A lone cysteine, one helical turn from a phenylalanine, marked the site on this target, a YbaB/EbfC family DNA-binding protein from Pseudonocardiaceae. All complexes were modelled, and every binding outcome was a prediction rather than a measurement.

Target: MQNGTDDHDLGEMRETYERLADGIRKFRDELTDMRVTADSADGLVSATVSGRGELVELHIDPRVFHAPDSRRLAEQIMGTIRFAAGCARQDVFELAKPFLPPDAEIDRTDVDFDPSLHQLDRALGRTR

Starting nanobody: QVQLQESGGGLVQAGGSLRLSCAASERLDSRYVVGWFRQGPGKEREFAAAILWKTGSTYYADSVKGRFTISRDNDKNTVYLQMNSLKPDDTAVYYCAAVKRDEYYVGLRESAYDYWGQGTQVTVSS

Predicted structure:
């Protein structure tokens, strides 16, 4: 906008904002509802994490106590949680891809901010 | 209801590559997880890889990570497992499996999957 007040320019900016806001709201809602569950290989430990990677639920099958080994159980729990969190991170990144540059990489992406920043940059003509 | 059929197995030298295919009898919707399991001689069936149909997200067992790649072709209702840098320990019958869930789910245990293929033999020679 060249500091003028053109109704077409303001209308286009409003439509762009509304489209971006709708997309970000849908992405936020999907993250809020996301639950990723993973099991250990023996099925005795199950972990559920949120789309933000927080542990939401942990299930331990009573059969682990037939031959108790607290160190092994702790390792299984940590491994299952890490696997579930890795799955969630991958799912969030894939869900975010439509709002990211085509060359985005999971290890270099801030999924909380980069989708909004990229869409805003496109709307301002700073990228494609 | 969904029928799965694997193909692409065979004999390969250590360090070689194979690509397995798993064709589904109907279009898989966004709630499916499709995975590959394998059973080596005298071993229990174990998880190898999975893909979540909703997002295309991929998951791998530690033993194959970096060497195996799971992918899909939605138009052909087919899942692929590209196996590179094969080792004799990769010798197994490879099974395609699928499950439909209402939420995100990645099962590492075979009992988590409802539909199974017949399996395809992969043999890696020393």

Numbering ran sequentially along each chain, with no antibody scheme. The binder's CDR3 lay against the target's strand at Thr37 and its helix at Phe83 and Cys87, while CDR2 reached target Asp91. Each mutant was made from the reference, the best binder so far.

## Mutant 1

T55Y/V99N/L108S replaced Thr55, which touched target Asp91 and Glu94, Leu108, which met target Phe83, and Val99, which had no steady contact. The result was a predicted affinity loss. No reliable pose emerged, so the responsible swap remained unknown.

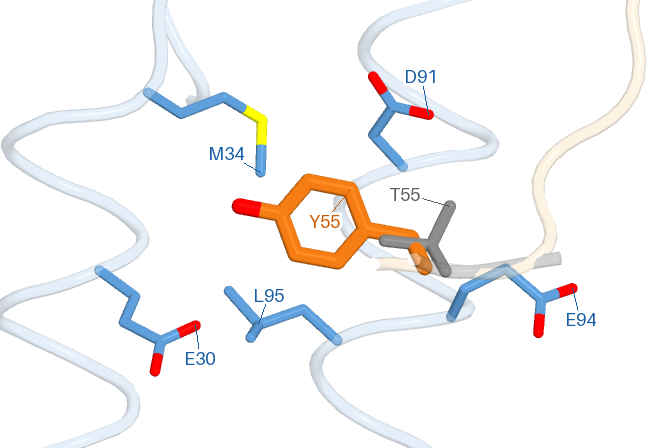
T55Y near Asp91 and Glu94, with the old side chain gray, the new one orange and target residues blue. Each close-up shows one of several predicted models, with close polar atoms joined by dashes; the discussion ignores those that don't recur across predictions.

## Mutant 2

E110P changed a CDR3 glutamate with no steady target partner. Predicted binding strength persisted, and the reference stayed. Proline made no steady contact either, although binder Ser57 lost a hydrogen bond to the backbone of target Gln90.

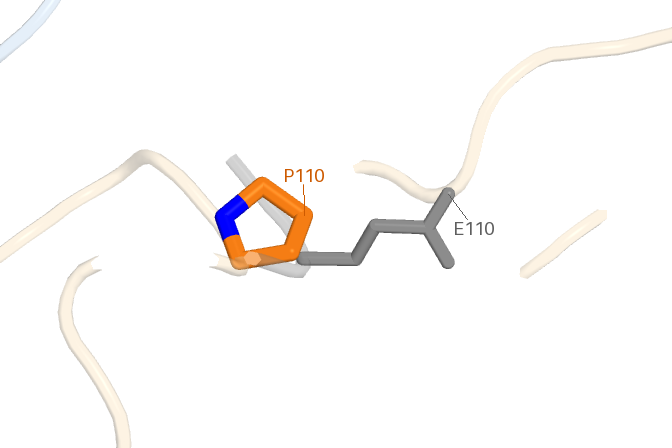
E110P, with no target residue near enough to draw.

## Mutant 3

K54R/Y104S altered two partners of target Glu30; Tyr104 also lay against target Met34, Val36 and Asp91. The binder was predicted to rank below the reference. It could not be placed confidently, perhaps because serine supplied little of the ring's packing surface.

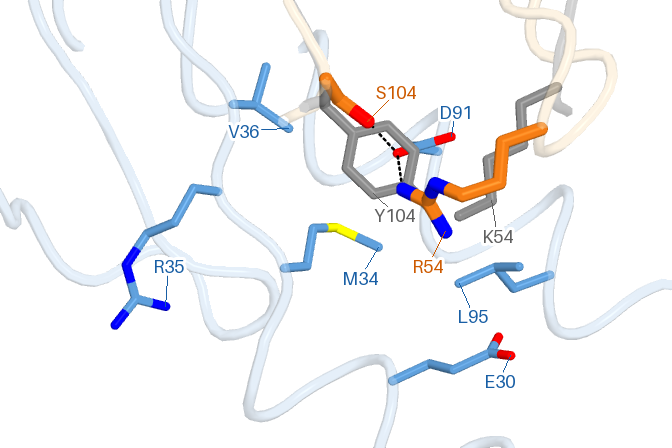
K54R/Y104S near target Glu30, Met34 and Asp91.

## Mutant 4

S57F replaced a CDR2 serine hydrogen-bonded to target Gln90 and Asp91. Binding was expected to increase greatly, and this became the reference.

The pose shifted. Phe57 settled on target Gly86, whose missing side chain probably left room for a ring. Binder Val33 and Leu52 gained target Phe83, and framework Phe47 gained target Ala41. This nonpolar packing apparently outweighed the lost polar links to target Glu30 and Asp91.

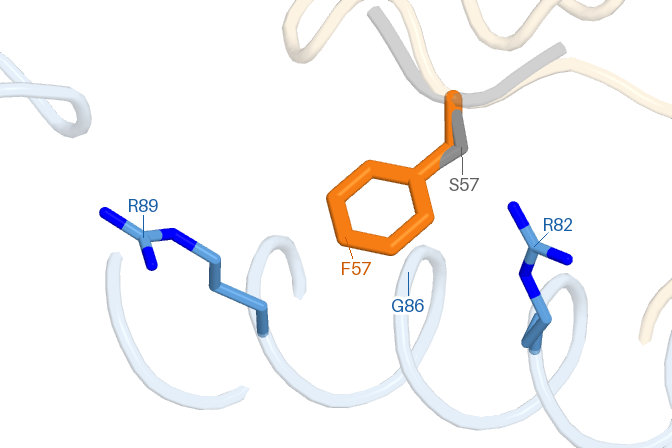
S57F near target Arg82, Gly86 and Arg89, with the old binder laid onto the new pose.

## Mutant 5

K54R/F57N/V106S changed Lys54, on target Gln90 and Ile106; Phe57, on target Gly86; and Val106, on target Ala38, Phe83 and Cys87. Predicted affinity fell. Asn57 only grazed Gly86, while Ser106 kept its backbone bonds but lost Ala38 and Cys87. Polar groups probably suited these patches poorly, and Arg54 also sat near the like charge of target Lys97.

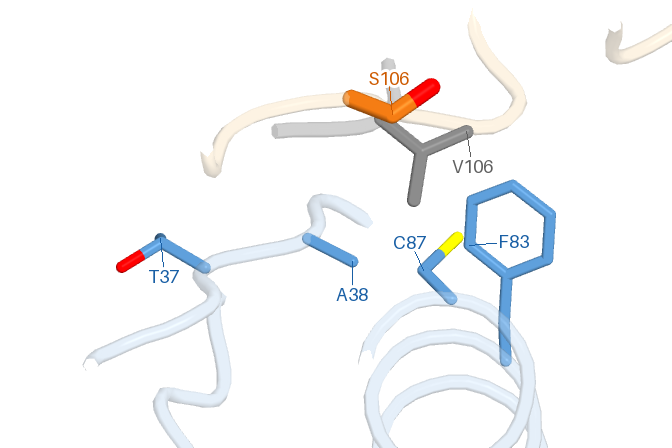
V106S among target Thr37, Ala38, Phe83 and Cys87.

## Mutant 6

R101V/E103K/L108Y edited CDR3, where Arg101 formed a salt bridge with target Asp91, Glu103 brushed it, and Leu108 met target Asp39, Ala41 and Phe83. Computed binding strength shrank sharply. Without a dependable pose, a lost bridge or a crowded tyrosine remained guesses.

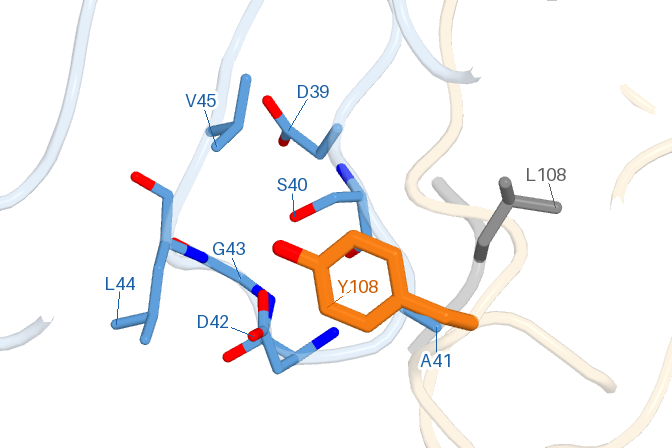
L108Y near target Asp39, Ser40 and Ala41, with the mutant laid onto the earlier pose.

## Mutant 7

T55Y/E103R replaced Thr55, then against target Gln90 and Ile106, and Glu103, which skimmed target Asp91. The binder ranked above the reference in prediction, and both swaps were kept.

Tyr55 added packing against target Phe93 and Glu94 and hydrogen bonds to target Glu94 and Lys97. Arg103 made only glancing contacts, though its charge may have helped near Asp91. Unlike in mutant 1, this tyrosine had the shifted pose and an intact Leu108 to work with.

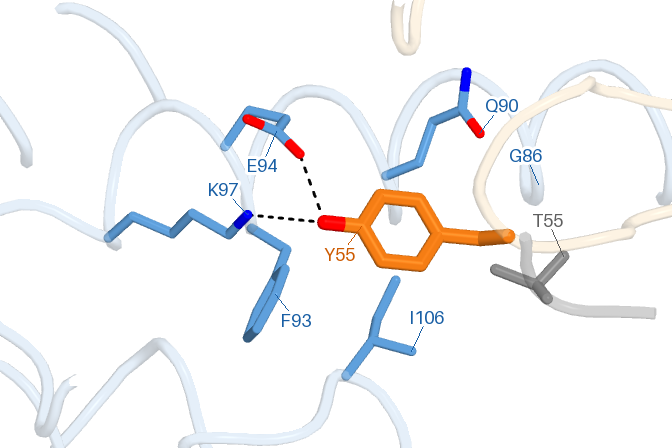
T55Y beside target Gln90, Phe93, Glu94 and Lys97.

## Mutant 8

L52W/Y104W enlarged Leu52, which lay along the target helix from Phe83 to Gln90, and Tyr104, backbone-paired with target Thr37. Binding was expected to decrease greatly. Trp52 kept the same partners and Trp104 added target Met34 and Arg35, so the contacts did not explain the drop. Excess bulk was one possibility.

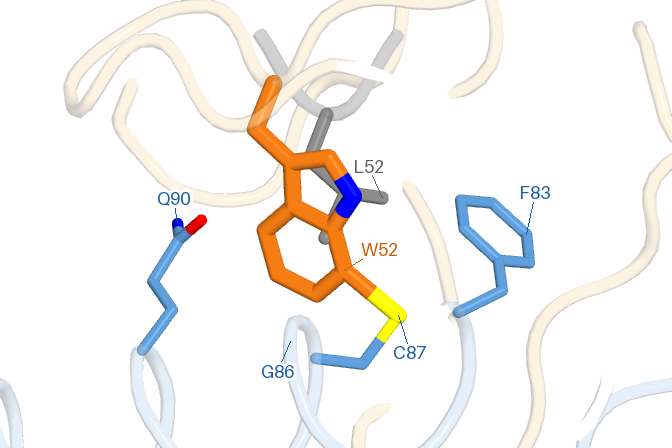
L52W against target Phe83, Gly86, Cys87 and Gln90.

## Mutant 9

R31Y/D102G/E110P changed CDR1 and CDR3 residues that lacked steady target contacts. It gave a predicted affinity loss. Tyr31 scarcely reached target Gln90 and Asp91, perhaps too little to compensate as binder Ser30 left target Glu94 and binder Leu52 left target Gly86.

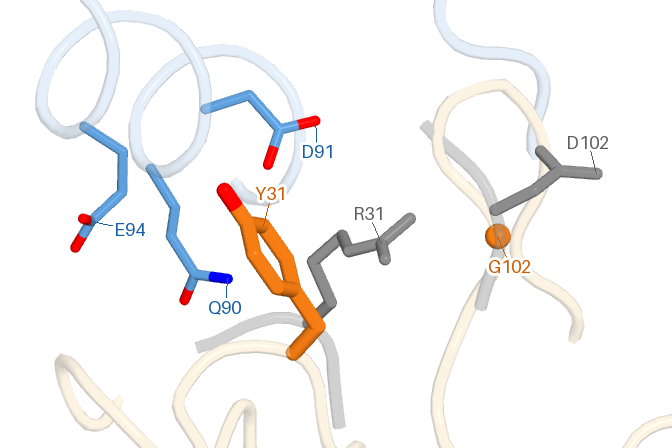
R31Y/D102G with target Gln90, Asp91 and Glu94.

## Mutant 10

R31Y/D102G/G107N repeated two of those swaps and replaced Gly107, which grazed target Asp39. Modelled binding strength grew, and all three were carried forward.

Tyr31 now rested on target Gln90 and Glu94 and hydrogen-bonded to Asp91, while framework Asp62 gained a salt bridge to target Arg71. Asn107 still only grazed Asp39. Adding it, retaining Glu110, or both separated this result from mutant 9, possibly through loop shape.

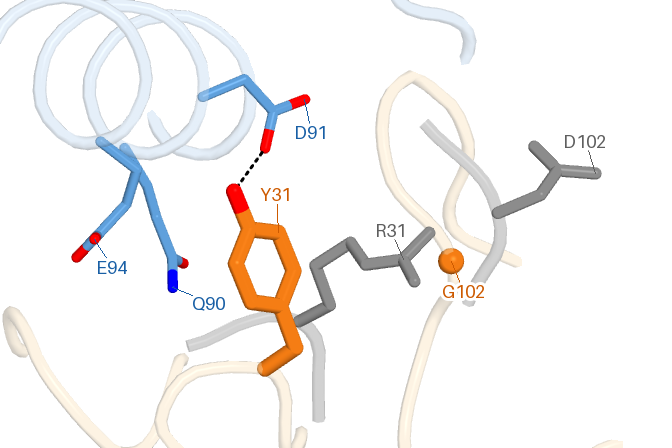
R31Y/D102G beside target Gln90, Asp91 and Glu94.

## Mutant 11

Y104I/V106M changed Tyr104, on target Met34 and Asp91, and Val106, among target Ala38, Phe83 and Cys87. The binder was predicted to rank far below the reference. Both new residues kept only backbone bonds to target Thr37. Hydrophobicity alone seemed insufficient without the matching shape.

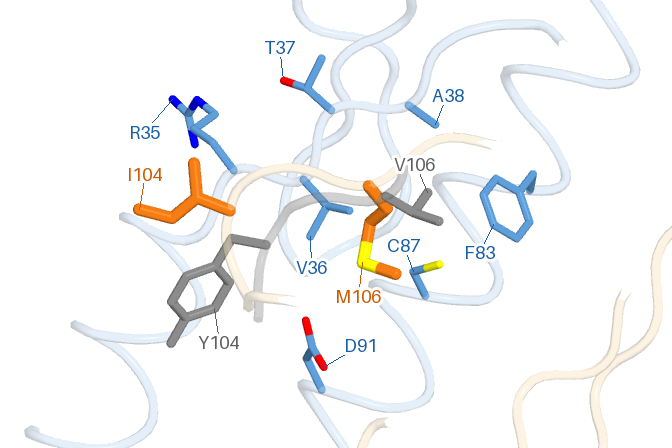
Y104I/V106M near target Thr37, Ala38, Phe83 and Cys87.

## Mutant 12

L108M replaced a leucine backbone-bonded to target Asp39 and touching target Ala41 and Phe83. Binding was expected to stay level, so leucine remained. Methionine preserved those contacts and added target Ser40, suggesting room for a flexible chain of similar size.

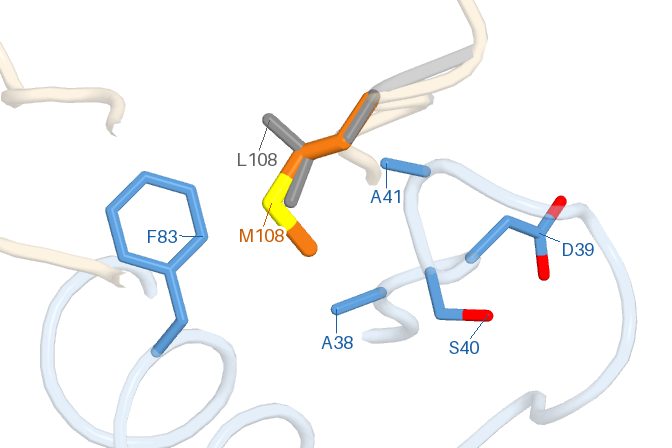
L108M beside target Asp39, Ser40, Ala41 and Phe83.

## Mutant 13

Y59L/Y105R/N107V altered Tyr59, on target Gly79, Thr80 and Phe83; Tyr105, on target Thr37 and Asp39; and Asn107, barely at Asp39. The predicted affinity loss was large. Leu59 lost Thr80, and binder Tyr31 lost its helix contacts. Arg105 formed a salt bridge with Asp39, which apparently could not offset the reduced aromatic packing.

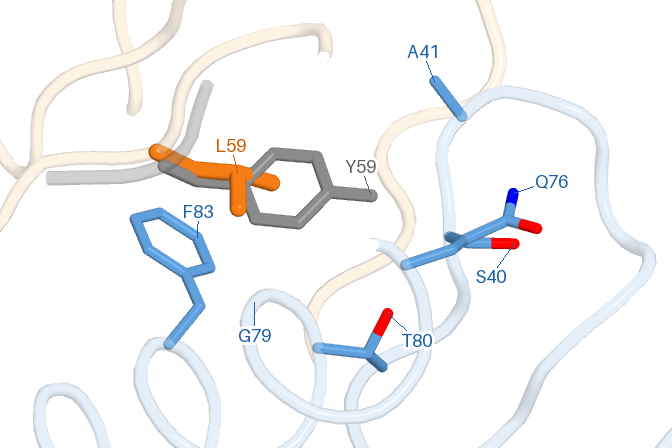
Y59L near target Gly79, Thr80 and Phe83.

## Mutant 14

Y55S/Y104P/Y105W replaced three tyrosines, seated respectively around target Phe93, Met34 and Asp39. Predicted binding strength shrank greatly. Ser55 fell short of target Phe93, Glu94 and Lys97, and Pro104, lacking an aromatic ring and a backbone NH, lost target Met34 and Asp91. Trp105 kept its contacts, making the other swaps likelier causes.

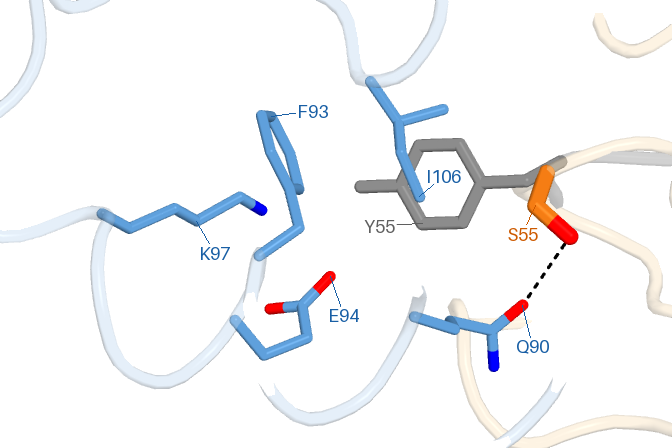
Y55S with target Gln90, Phe93, Glu94 and Lys97.

## Mutant 15

Y55H/R103Y changed Tyr55, hydrogen-bonded to target Glu94 and Lys97, and Arg103, lightly touching target Asp91. The binder's computed rank was far below the reference. The pose was uncertain; histidine's shorter reach or the lost positive charge could have mattered.

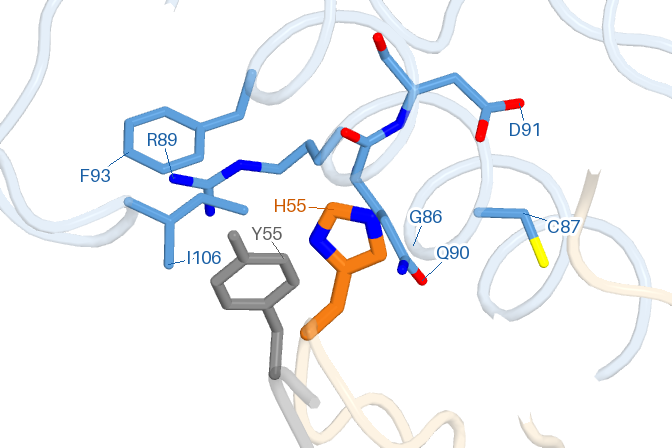
Y55H near target Gln90, Phe93 and Ile106, with the mutant laid onto the earlier pose.

## Mutant 16

Y55F/V106S/L108S edited that same tyrosine along with Val106 and Leu108, both against target Phe83. Binding was expected to decrease steeply. No trustworthy pose remained to separate the missing hydroxyl from the loss of two nonpolar side chains.

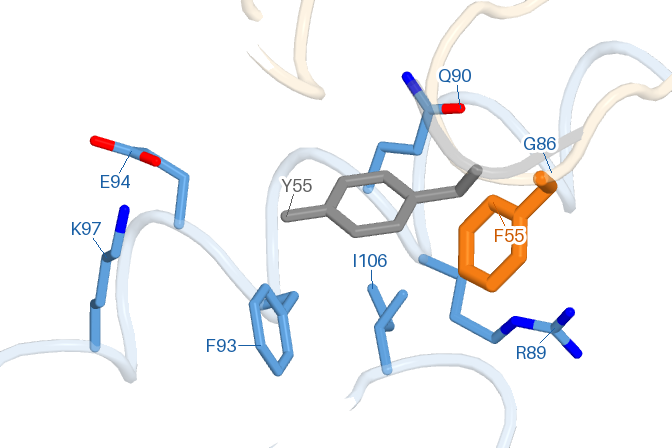
Y55F near target Phe93, Glu94 and Lys97.

## Final design

Mutant 10 was the best overall, predicted to bind far better than the start, with a confidently modelled interface. It carried R31Y/T55Y/S57F/D102G/E103R/G107N.

Final sequence: QVQLQESGGGLVQAGGSLRLSCAASERLDSYYVVGWFRQGPGKEREFAAAILWKYGFTYYADSVKGRFTISRDNDKNTVYLQMNSLKPDDTAVYYCAAVKRGRYYVNLRESAYDYWGQGTQVTVSS

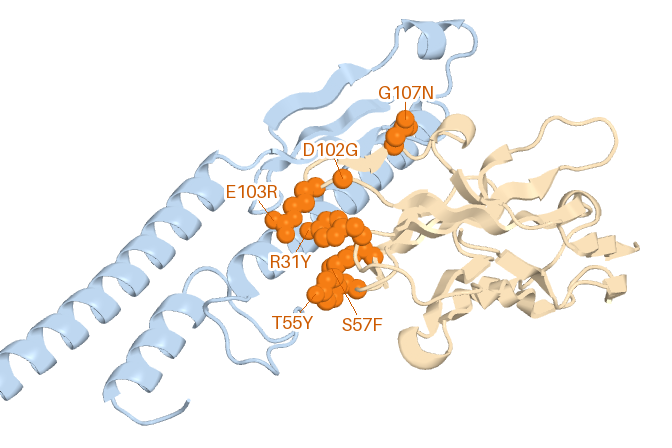
The final complex, target pale blue and binder pale orange, with side chains changed from the start as orange spheres.

The predictions favored aromatic rings along the target helix. Binder Phe57 over target Gly86 was the only gain isolated by a single swap. Binder Tyr55 and Tyr31 combined packing with hydrogen bonds to charged target residues, while Leu52 and Tyr59 covered target Phe83 and Arg101 paired with target Asp91.

Along the target strand, they favored CDR3 backbone pairing with Thr37 and Asp39, supported by binder tyrosines at 104 and 105, a compact valine at 106, and leucine or methionine at 108. They argued against serine at 106 or 108, smaller residues at 55, 57 or 59, tryptophan at 52, and replacing Arg101 or Tyr104, although each warning came from combined swaps.